The site on this bacterial PIN domain nuclease poses a mixed chemical problem. Two helices and the neighbouring loops and strands place leucine, isoleucine and methionine side chains among charged and polar groups. A binder has to cover the greasy surface without stranding a charge or a hydrogen-bonding group out of water.

The target sequence: MLLDSNIFIYAVLPQNDKLRNWLSKQDIAASDITRLEVLGYHQLNESDLELFQRLFAMCRIYPVTLSTIESAIQLRRQKKMTLGDSIIAATALENKESLATRNAKDFAWINGLKVIDPFTHV

The starting binder, a nanobody: QVQLQESGGGLVQAGGSLRLSCAASGSTFKTWLMTWYRQAPGKQREWVATMSSSGSITYASSVEGRFTLSRDNAKNTVYLQMNSLKPEDTAVYYCNLATLVGEYWGQGTQVTVSS

Backbone model:
Amino acid sequence: MLLDSNIFIYAVLPQNDKLRNWLSKQDIAASDITRLEVLGYHQLNESDLELFQRLFAMCRIYPVTLSTIESAIQLRRQKKMTLGDSIIAATALENKESLATRNAKDFAWINGLKVIDPFTHV
Amino acid sequence: QVQLQESGGGLVQAGGSLRLSCAASGSTFKTWLMTWYRQAPGKQREWVATMSSSGSITYASSVEGRFTLSRDNAKNTVYLQMNSLKPEDTAVYYCNLATLVGEYWGQGTQVTVSS
């Protein structure tokens, strides 16, 4: 199950114990674009950096390859998408991962992509 | 609720081998890190090696090429094969399980390498 950036951010918040418990029973993955978005924040302090580095170390990490970019191009030609959303959707399709997001409607048009809102399980 | 049991420590001559085991019980976590640490007398705990649930493995430079991580998912067990042991490898070895909901430690197992 490939997580978007927001699911990673929510998973570290103190109030989201139920989300963490549910995610702990899943085989979780991330894209390198998500690592860039989270770890690349210029005001990220050292304790949060260490916390997110540990979270990403638990995940299967998918690189952003040339194939990923070509797939993301084809998605963006069909409908308005952010760069991040197109790359994450392409990554999930290529690796046969479900996509975990709070914004399931943004991806529902994509054939062959299973989309999950983790908060419907908590 | 989650318990870690280390085993396989002992006394061995330099150049010898040992296999440490870390068995996890009381959990069905699918996403985790399993880490071996060691602590010699009078020294800080040092990182040895880490395995992720996805199968990614990393080693400290001091043990790379000599130590090998493996796992048996059916037994919920991670193994540390230690070859070409040196007196400097003498320490208490600890396994650590990191999950999204908690971090868990074993009690440690003594490894003593005589010259």

Residues are numbered sequentially along each chain, not by an antibody scheme. All structures here are models, and every gain, loss or tie is a computational estimate rather than a measurement. Each step edits the template, meaning the best design up to that point.

## Step 1: Leu100 to Val

Changing Leu100 to Val in the binder's CDR3 appears highly detrimental to predicted binding. The leucine lies against the target's Leu23, Ser24, Leu55 and Met58, a largely nonpolar patch between the helices. With valine, no reliable placement of the binder emerges. The shorter side chain, branched next to the backbone, probably cannot fill the same space.

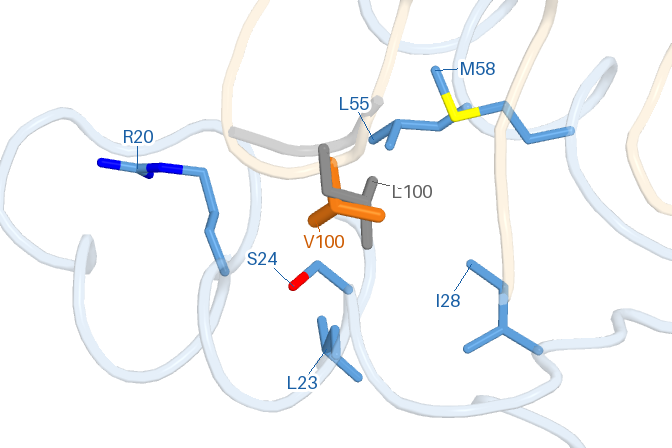
Leu100 to Val near the target's Leu23, Leu55 and Met58, with the old side chain gray, the new one orange and target residues blue. Throughout, dashed lines are the polar contacts of just the one model drawn; the discussion ignores those that don't recur across predictions.

## Step 2: Leu100 to Ile

Editing Leu100 to Ile greatly weakens predicted binding to the target. Isoleucine matches leucine in size and greasiness, yet the complex again becomes uncertain. Because it shares valine's beta branch, the likely problem in this patch is shape.

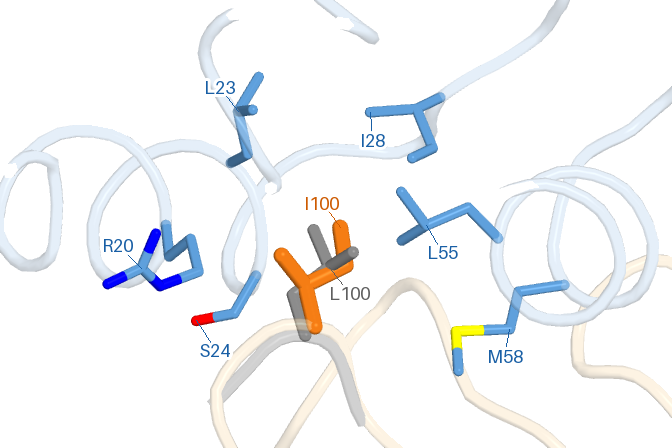
Leu100 to Ile, with the target's Leu23, Ser24, Leu55 and Met58.

## Step 3: Leu33 to Pro

Against the target, the Leu33 to Pro variant is predicted to perform far worse than the template. This CDR1 leucine covers the target's Ala57 and Met58, and the variant has no dependable binding geometry. Proline removes both reach and a backbone NH, so it may disturb the nanobody's own structure as well as the contact.

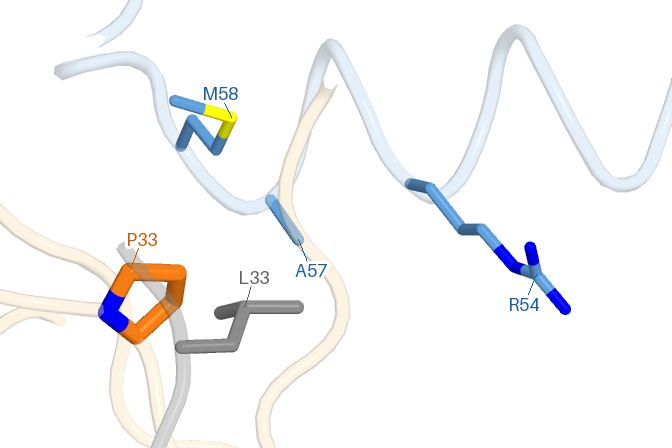
Leu33 to Pro beside the target's Ala57 and Met58.

## Step 4: Lys30 to Tyr

Once Lys30 is changed to Tyr, the nanobody is expected to be a weaker binder. In CDR1, Lys30 forms a main-chain hydrogen bond with the target's Ser24 and runs along Lys25 and Gln26. The tyrosine variant cannot be placed with confidence. A rigid, neutral ring may follow this polar edge less well than a flexible, charged chain.

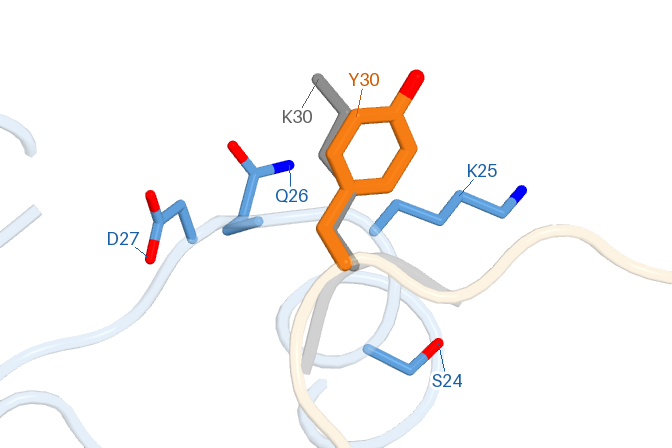
Lys30 to Tyr, with target residues Ser24 through Asp27.

## Step 5: Ser53 to Trp

Modelled in complex with the target, the Ser53 to Trp variant is seemingly a much weaker binder. The CDR2 serine only grazes the target's Met58, but tryptophan yields no credible complex. A light contact need not mean spare room, and the indole is probably too bulky.

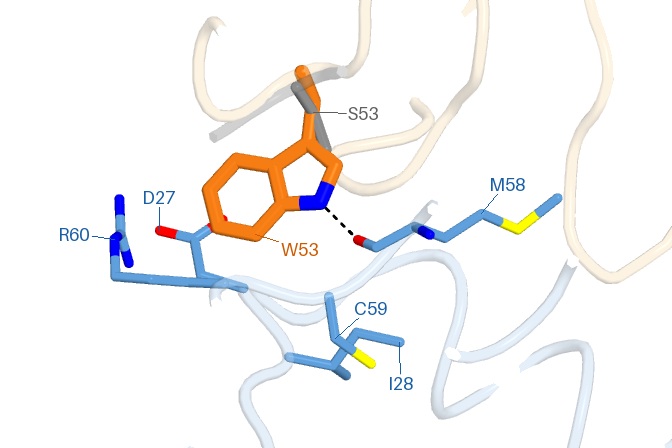
Ser53 to Trp near the target's Ile28, Met58 and Arg60.

## Step 6: Lys30 to His

In the Lys30 to His variant, predicted recognition of the target is much poorer. Lysine's contacts along the target's Ser24 to Gln26 give way to an unresolved arrangement. Histidine is shorter and mostly uncharged, which suggests that the trouble at this position goes beyond tyrosine's bulk.

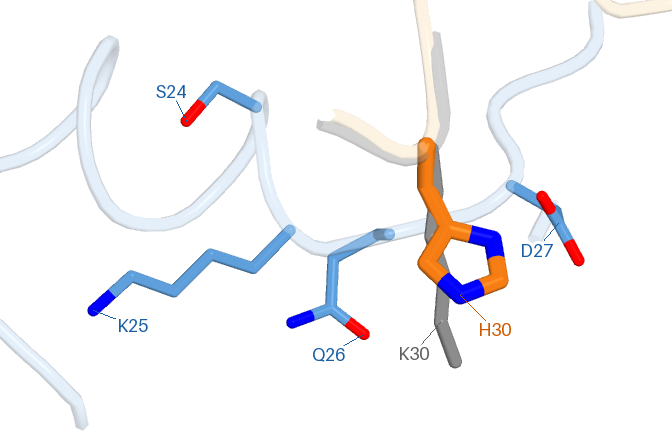
Lys30 to His alongside the target's Ser24, Lys25, Gln26 and Asp27.

## Step 7: Thr31 to Arg

Changing Thr31 to Arg appears severely detrimental to predicted binding. This CDR1 threonine hydrogen-bonds to the target's backbone at Gln26 and Ile28 while resting against Ile28 and Met58. Its hydroxyl and methyl suit that half-polar, half-greasy spot. Arginine, which leaves the binder without a settled position, is presumably too long to do the same job.

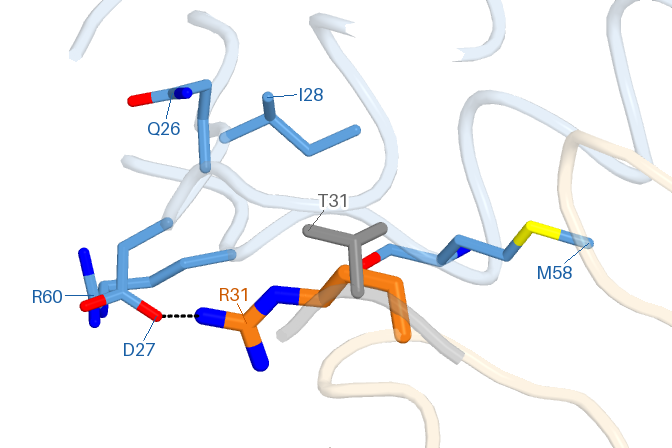
Thr31 to Arg among the target's Gln26, Ile28 and Met58.

## Step 8: Ser54 to Pro

Editing the binder's Ser54 to Pro strengthens predicted binding to the target. The CDR2 serine touches only the target's Arg60, whereas proline spreads across Met58, Cys59 and Arg60. The ring adds nonpolar surface and may also hold the loop in a suitable turn. This variant becomes the template.

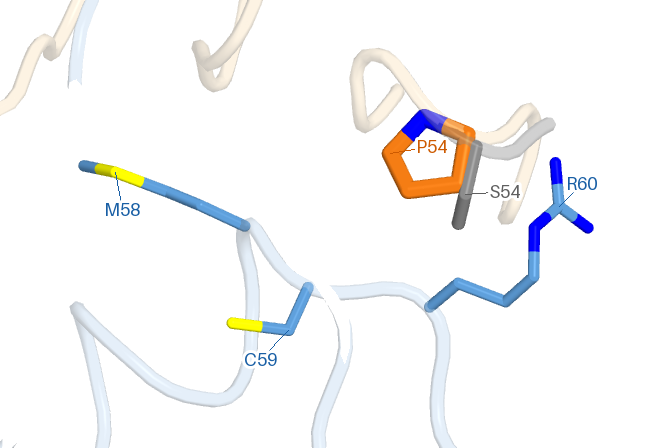
Ser54 to Pro against the target's Met58, Cys59 and Arg60.

## Step 9: Leu100 to Met

The Leu100 to Met variant is predicted to perform on par with the template. Methionine keeps leucine's contacts with the target's Leu23, Ser24 and Leu55, though not those with Met58 or with Arg20, which leucine also reaches in this template. Its tolerance fits the idea that the patch accepts a nonpolar chain without a beta branch. Leucine stays.

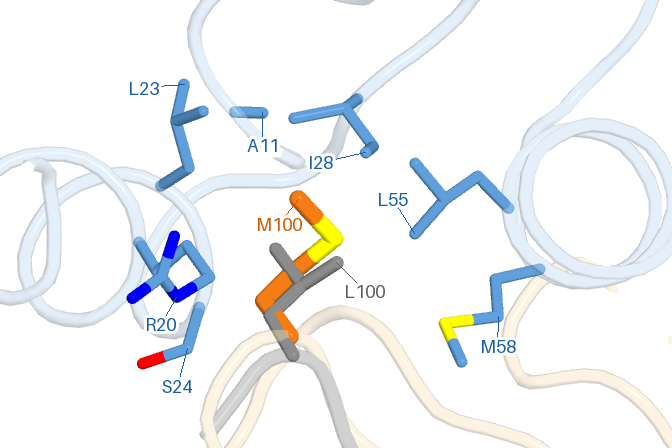
Leu100 to Met, with the target's Arg20, Leu23, Ser24, Leu55 and Met58.

## Step 10: Ser52 to Thr

With Ser52 changed to Thr, the nanobody becomes a weaker binder in the model. The CDR2 serine brushes the target's Ala57, and threonine sits more fully against it. That added contact does not explain the loss, although the extra methyl might crowd the loop.

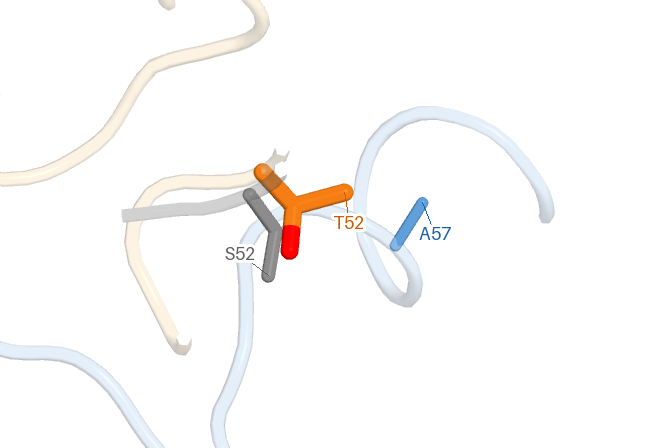
Ser52 to Thr next to the target's Ala57.

## Step 11: Thr28 to Ser

Modelled with the target, the variant changing the binder's Thr28 to Ser is seemingly no different in strength. This CDR1 threonine makes only glancing contact with the target's Lys25, and serine makes no lasting contact at all. The methyl probably contributes little at the rim. The template keeps threonine.

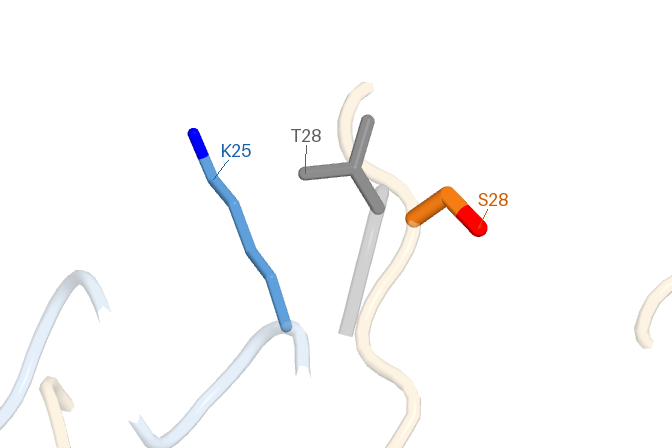
The binder's Thr28 to Ser, near the target's Lys25.

## Step 12: Thr99 to Asp

In the Thr99 to Asp variant, computed recognition of the target is far poorer. The CDR3 threonine just reaches the target's Met58, and aspartate leaves the complex ill-defined. A carboxylate beside this nonpolar surface may lose water without finding a partner, or it may reshape the loop carrying Leu100.

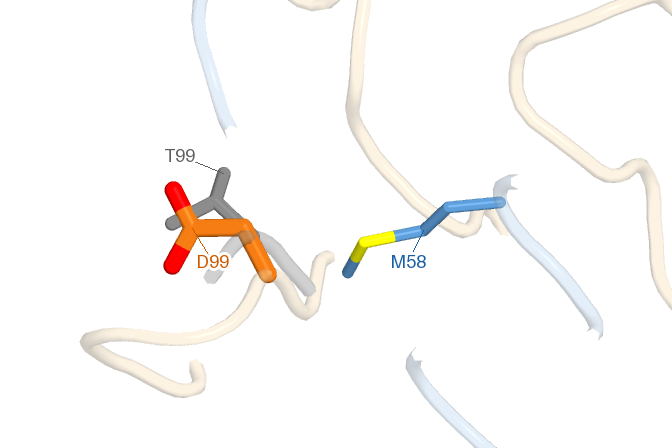
Thr99 to Asp beside the target's Met58.

## Step 13: Lys30 to Ser, Val101 to Tyr

Together, Lys30 to Ser and Val101 to Tyr appear highly detrimental to predicted binding. In this template, Lys30 extends along the target's loop to Asp27, while Val101 in CDR3 rests against the target's Arg20 and Asn21. The variant has no trustworthy docking arrangement. Serine gives up length and charge, and tyrosine adds bulk, but their effects cannot be separated.

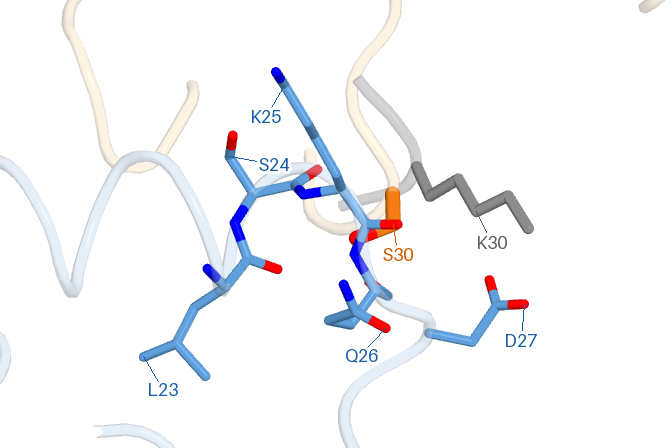
Lys30 to Ser, with the variant laid onto the earlier design's pose near the target's Ser24 through Asp27.

## Step 14: Thr31 to Trp

Editing Thr31 to Trp sharply weakens predicted binding. Here the threonine hydrogen-bonds to the target's backbone at Ser24 and Gln26 and nestles against Ile28 and Met58. Tryptophan, like arginine, gives no convincing complex. That two chemically different large residues fare so poorly points to a tight space.

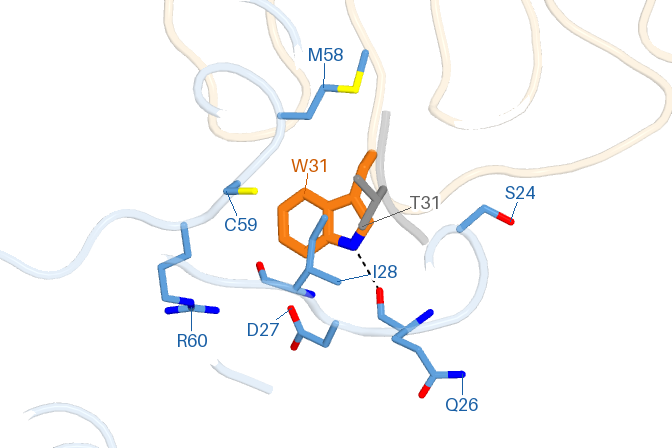
Thr31 to Trp amid the target's Ser24, Gln26, Ile28 and Met58.

## Step 15: Val101 to Tyr, Glu103 to Trp

The variant combining Val101 to Tyr and Glu103 to Trp is predicted to perform far worse than the template. Val101 meets the target's Arg20 and Asn21. Glu103, also in CDR3, forms a salt bridge with the target's Arg54 in the starting design but only skims it here. With both aromatics, the binder's position is uncertain. Tyr101 recurs from step 13, which makes it suspect, but it is never tested alone.

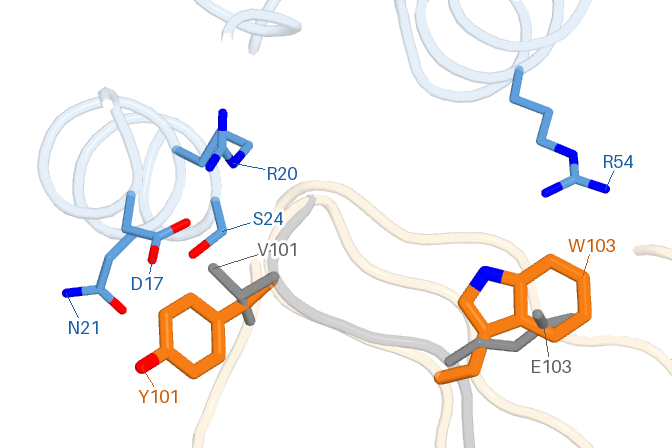
Val101 to Tyr and Glu103 to Trp, with the target's Arg20, Asn21 and Arg54.

## Step 16: Ser52 to Asp, Leu100 to Met

Once Ser52 to Asp and Leu100 to Met are introduced, the nanobody is expected to be a far weaker binder. Neither the light touch on the target's Ala57 nor the contacts in the nonpolar patch can be followed into a reliable model. Methionine alone is neutral on this template, so aspartate is the likelier cause, alone or in combination. With the threonine result, this suggests that position 52 has little room beyond serine.

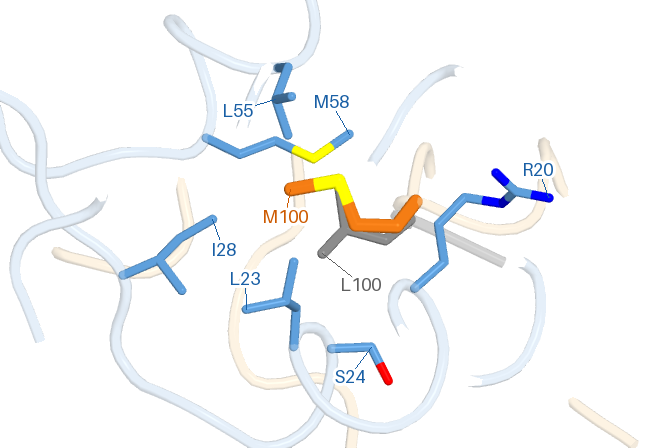
Leu100 to Met, with the variant laid onto the earlier design's pose near the target's Leu23, Leu55 and Met58.

## Step 17: Lys30 to His

Modelled on the Pro54 template, the Lys30 to His variant is seemingly a weaker binder. This time the complex is well defined. Histidine retains the main-chain bond to the target's Ser24 and the contacts with Lys25 and Gln26, and it hydrogen-bonds to Asp27, which lysine only touches. The new bond perhaps fails to make up for losing a positive charge near that aspartate.

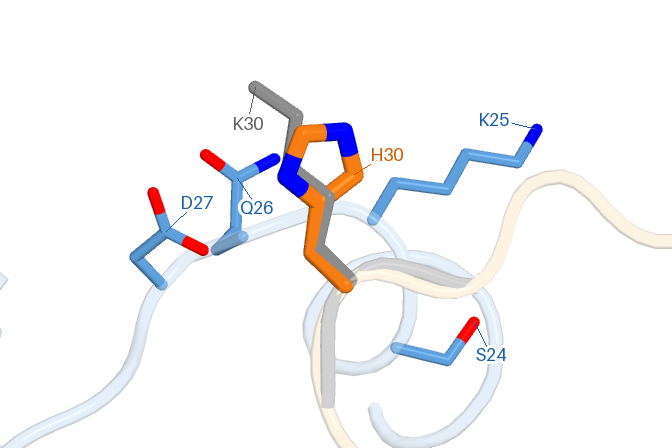
Lys30 to His in the Pro54 template, with the target's Ser24 through Asp27.

## Step 18: Ser56 to Arg

In the variant changing the binder's Ser56 to Arg, predicted recognition of the target is better. The CDR2 serine has no persistent contact, but arginine reaches across to hydrogen-bond with the target's backbone at Ala57 and Cys59. Carbonyls left exposed near a helix end are natural partners for a guanidinium group, which plausibly explains the gain. The template now carries Pro54 and Arg56.

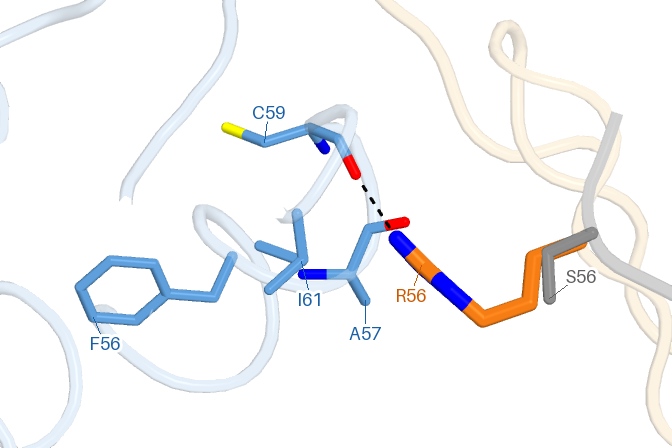
The binder's Ser56 to Arg, with the target's Phe56, Ala57 and Cys59.

## Step 19: Lys30 to Arg, Ala98 to Asp

Together, Lys30 to Arg and Ala98 to Asp appear beneficial to predicted binding. Arg30 preserves lysine's main-chain bond and loop contacts and adds a salt bridge to the target's Asp27. In CDR3, Ala98 only grazes the target's Arg54 and Met58, whereas Asp98 lies against both and forms a salt bridge with that arginine. The binder's Thr99 gains a backbone hydrogen bond to the same arginine, while Glu103 loses its salt bridge to it. Both edits pair complementary charges, but neither can be credited separately. Both are kept.

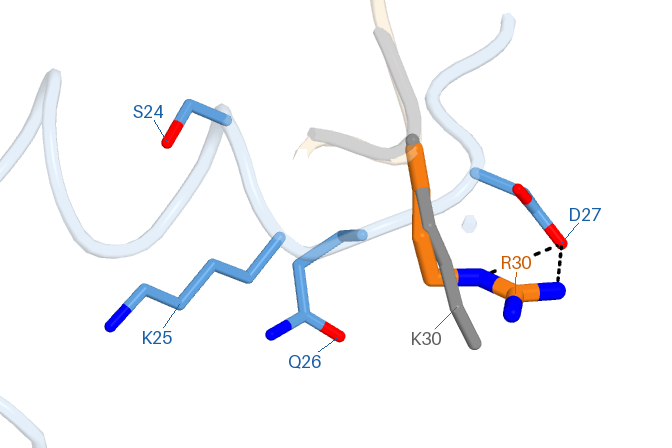
Lys30 to Arg alongside the target's Ser24, Lys25, Gln26 and Asp27.

## The resulting design

The best design carries Lys30 to Arg, Ser54 to Pro, Ser56 to Arg and Ala98 to Asp. It is predicted to bind far better than the starting nanobody, with a confidently modelled interface.

Its sequence: QVQLQESGGGLVQAGGSLRLSCAASGSTFRTWLMTWYRQAPGKQREWVATMSSPGRITYASSVEGRFTLSRDNAKNTVYLQMNSLKPEDTAVYYCNLDTLVGEYWGQGTQVTVSS

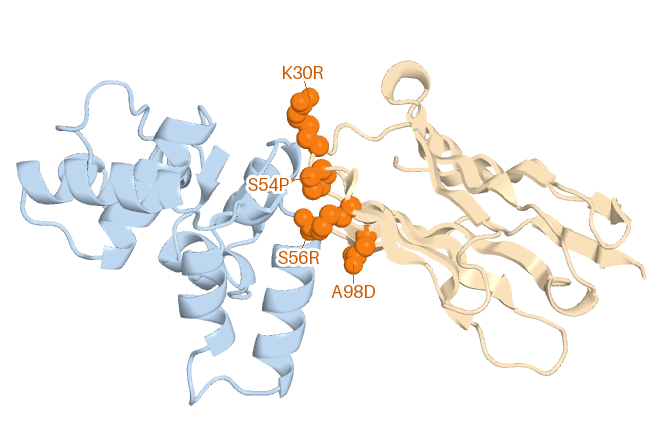
The whole final complex, with the target pale blue, the binder pale orange and the side chains that differ from the start as orange spheres.

## What the predictions favor

The predictions favor a closely fitted nonpolar centre around the target's Leu23, Leu55 and Met58. The binder's position 100 takes leucine or methionine, but not the beta-branched valine or isoleucine. Leu33 covers the target's Ala57 and Met58, and the compact Thr31 joins nonpolar contact to backbone hydrogen bonding. Phe29 and Val101 flank these contacts along the target's helix from Arg20 to Ser24.

In CDR2, the models favor small serines at 52 and 53, proline at 54 against the target's Met58 to Arg60, and arginine at 56, which in the final complex bonds to the target's backbone at Phe56, Ala57 and Cys59. Charges seem to fit where they have partners: a long, positive side chain at binder position 30 facing the target's Asp27, and aspartate at 98 facing the target's Arg54, although Arg30 and Asp98 are supported only as a pair.

The predictions argue against large residues at binder positions 31 and 53, tyrosine or histidine at 30, proline at 33, threonine at 52 and aspartate at 99. Aspartate at 52 and aromatics at 101 and 103 are also doubtful, though seen only in combinations.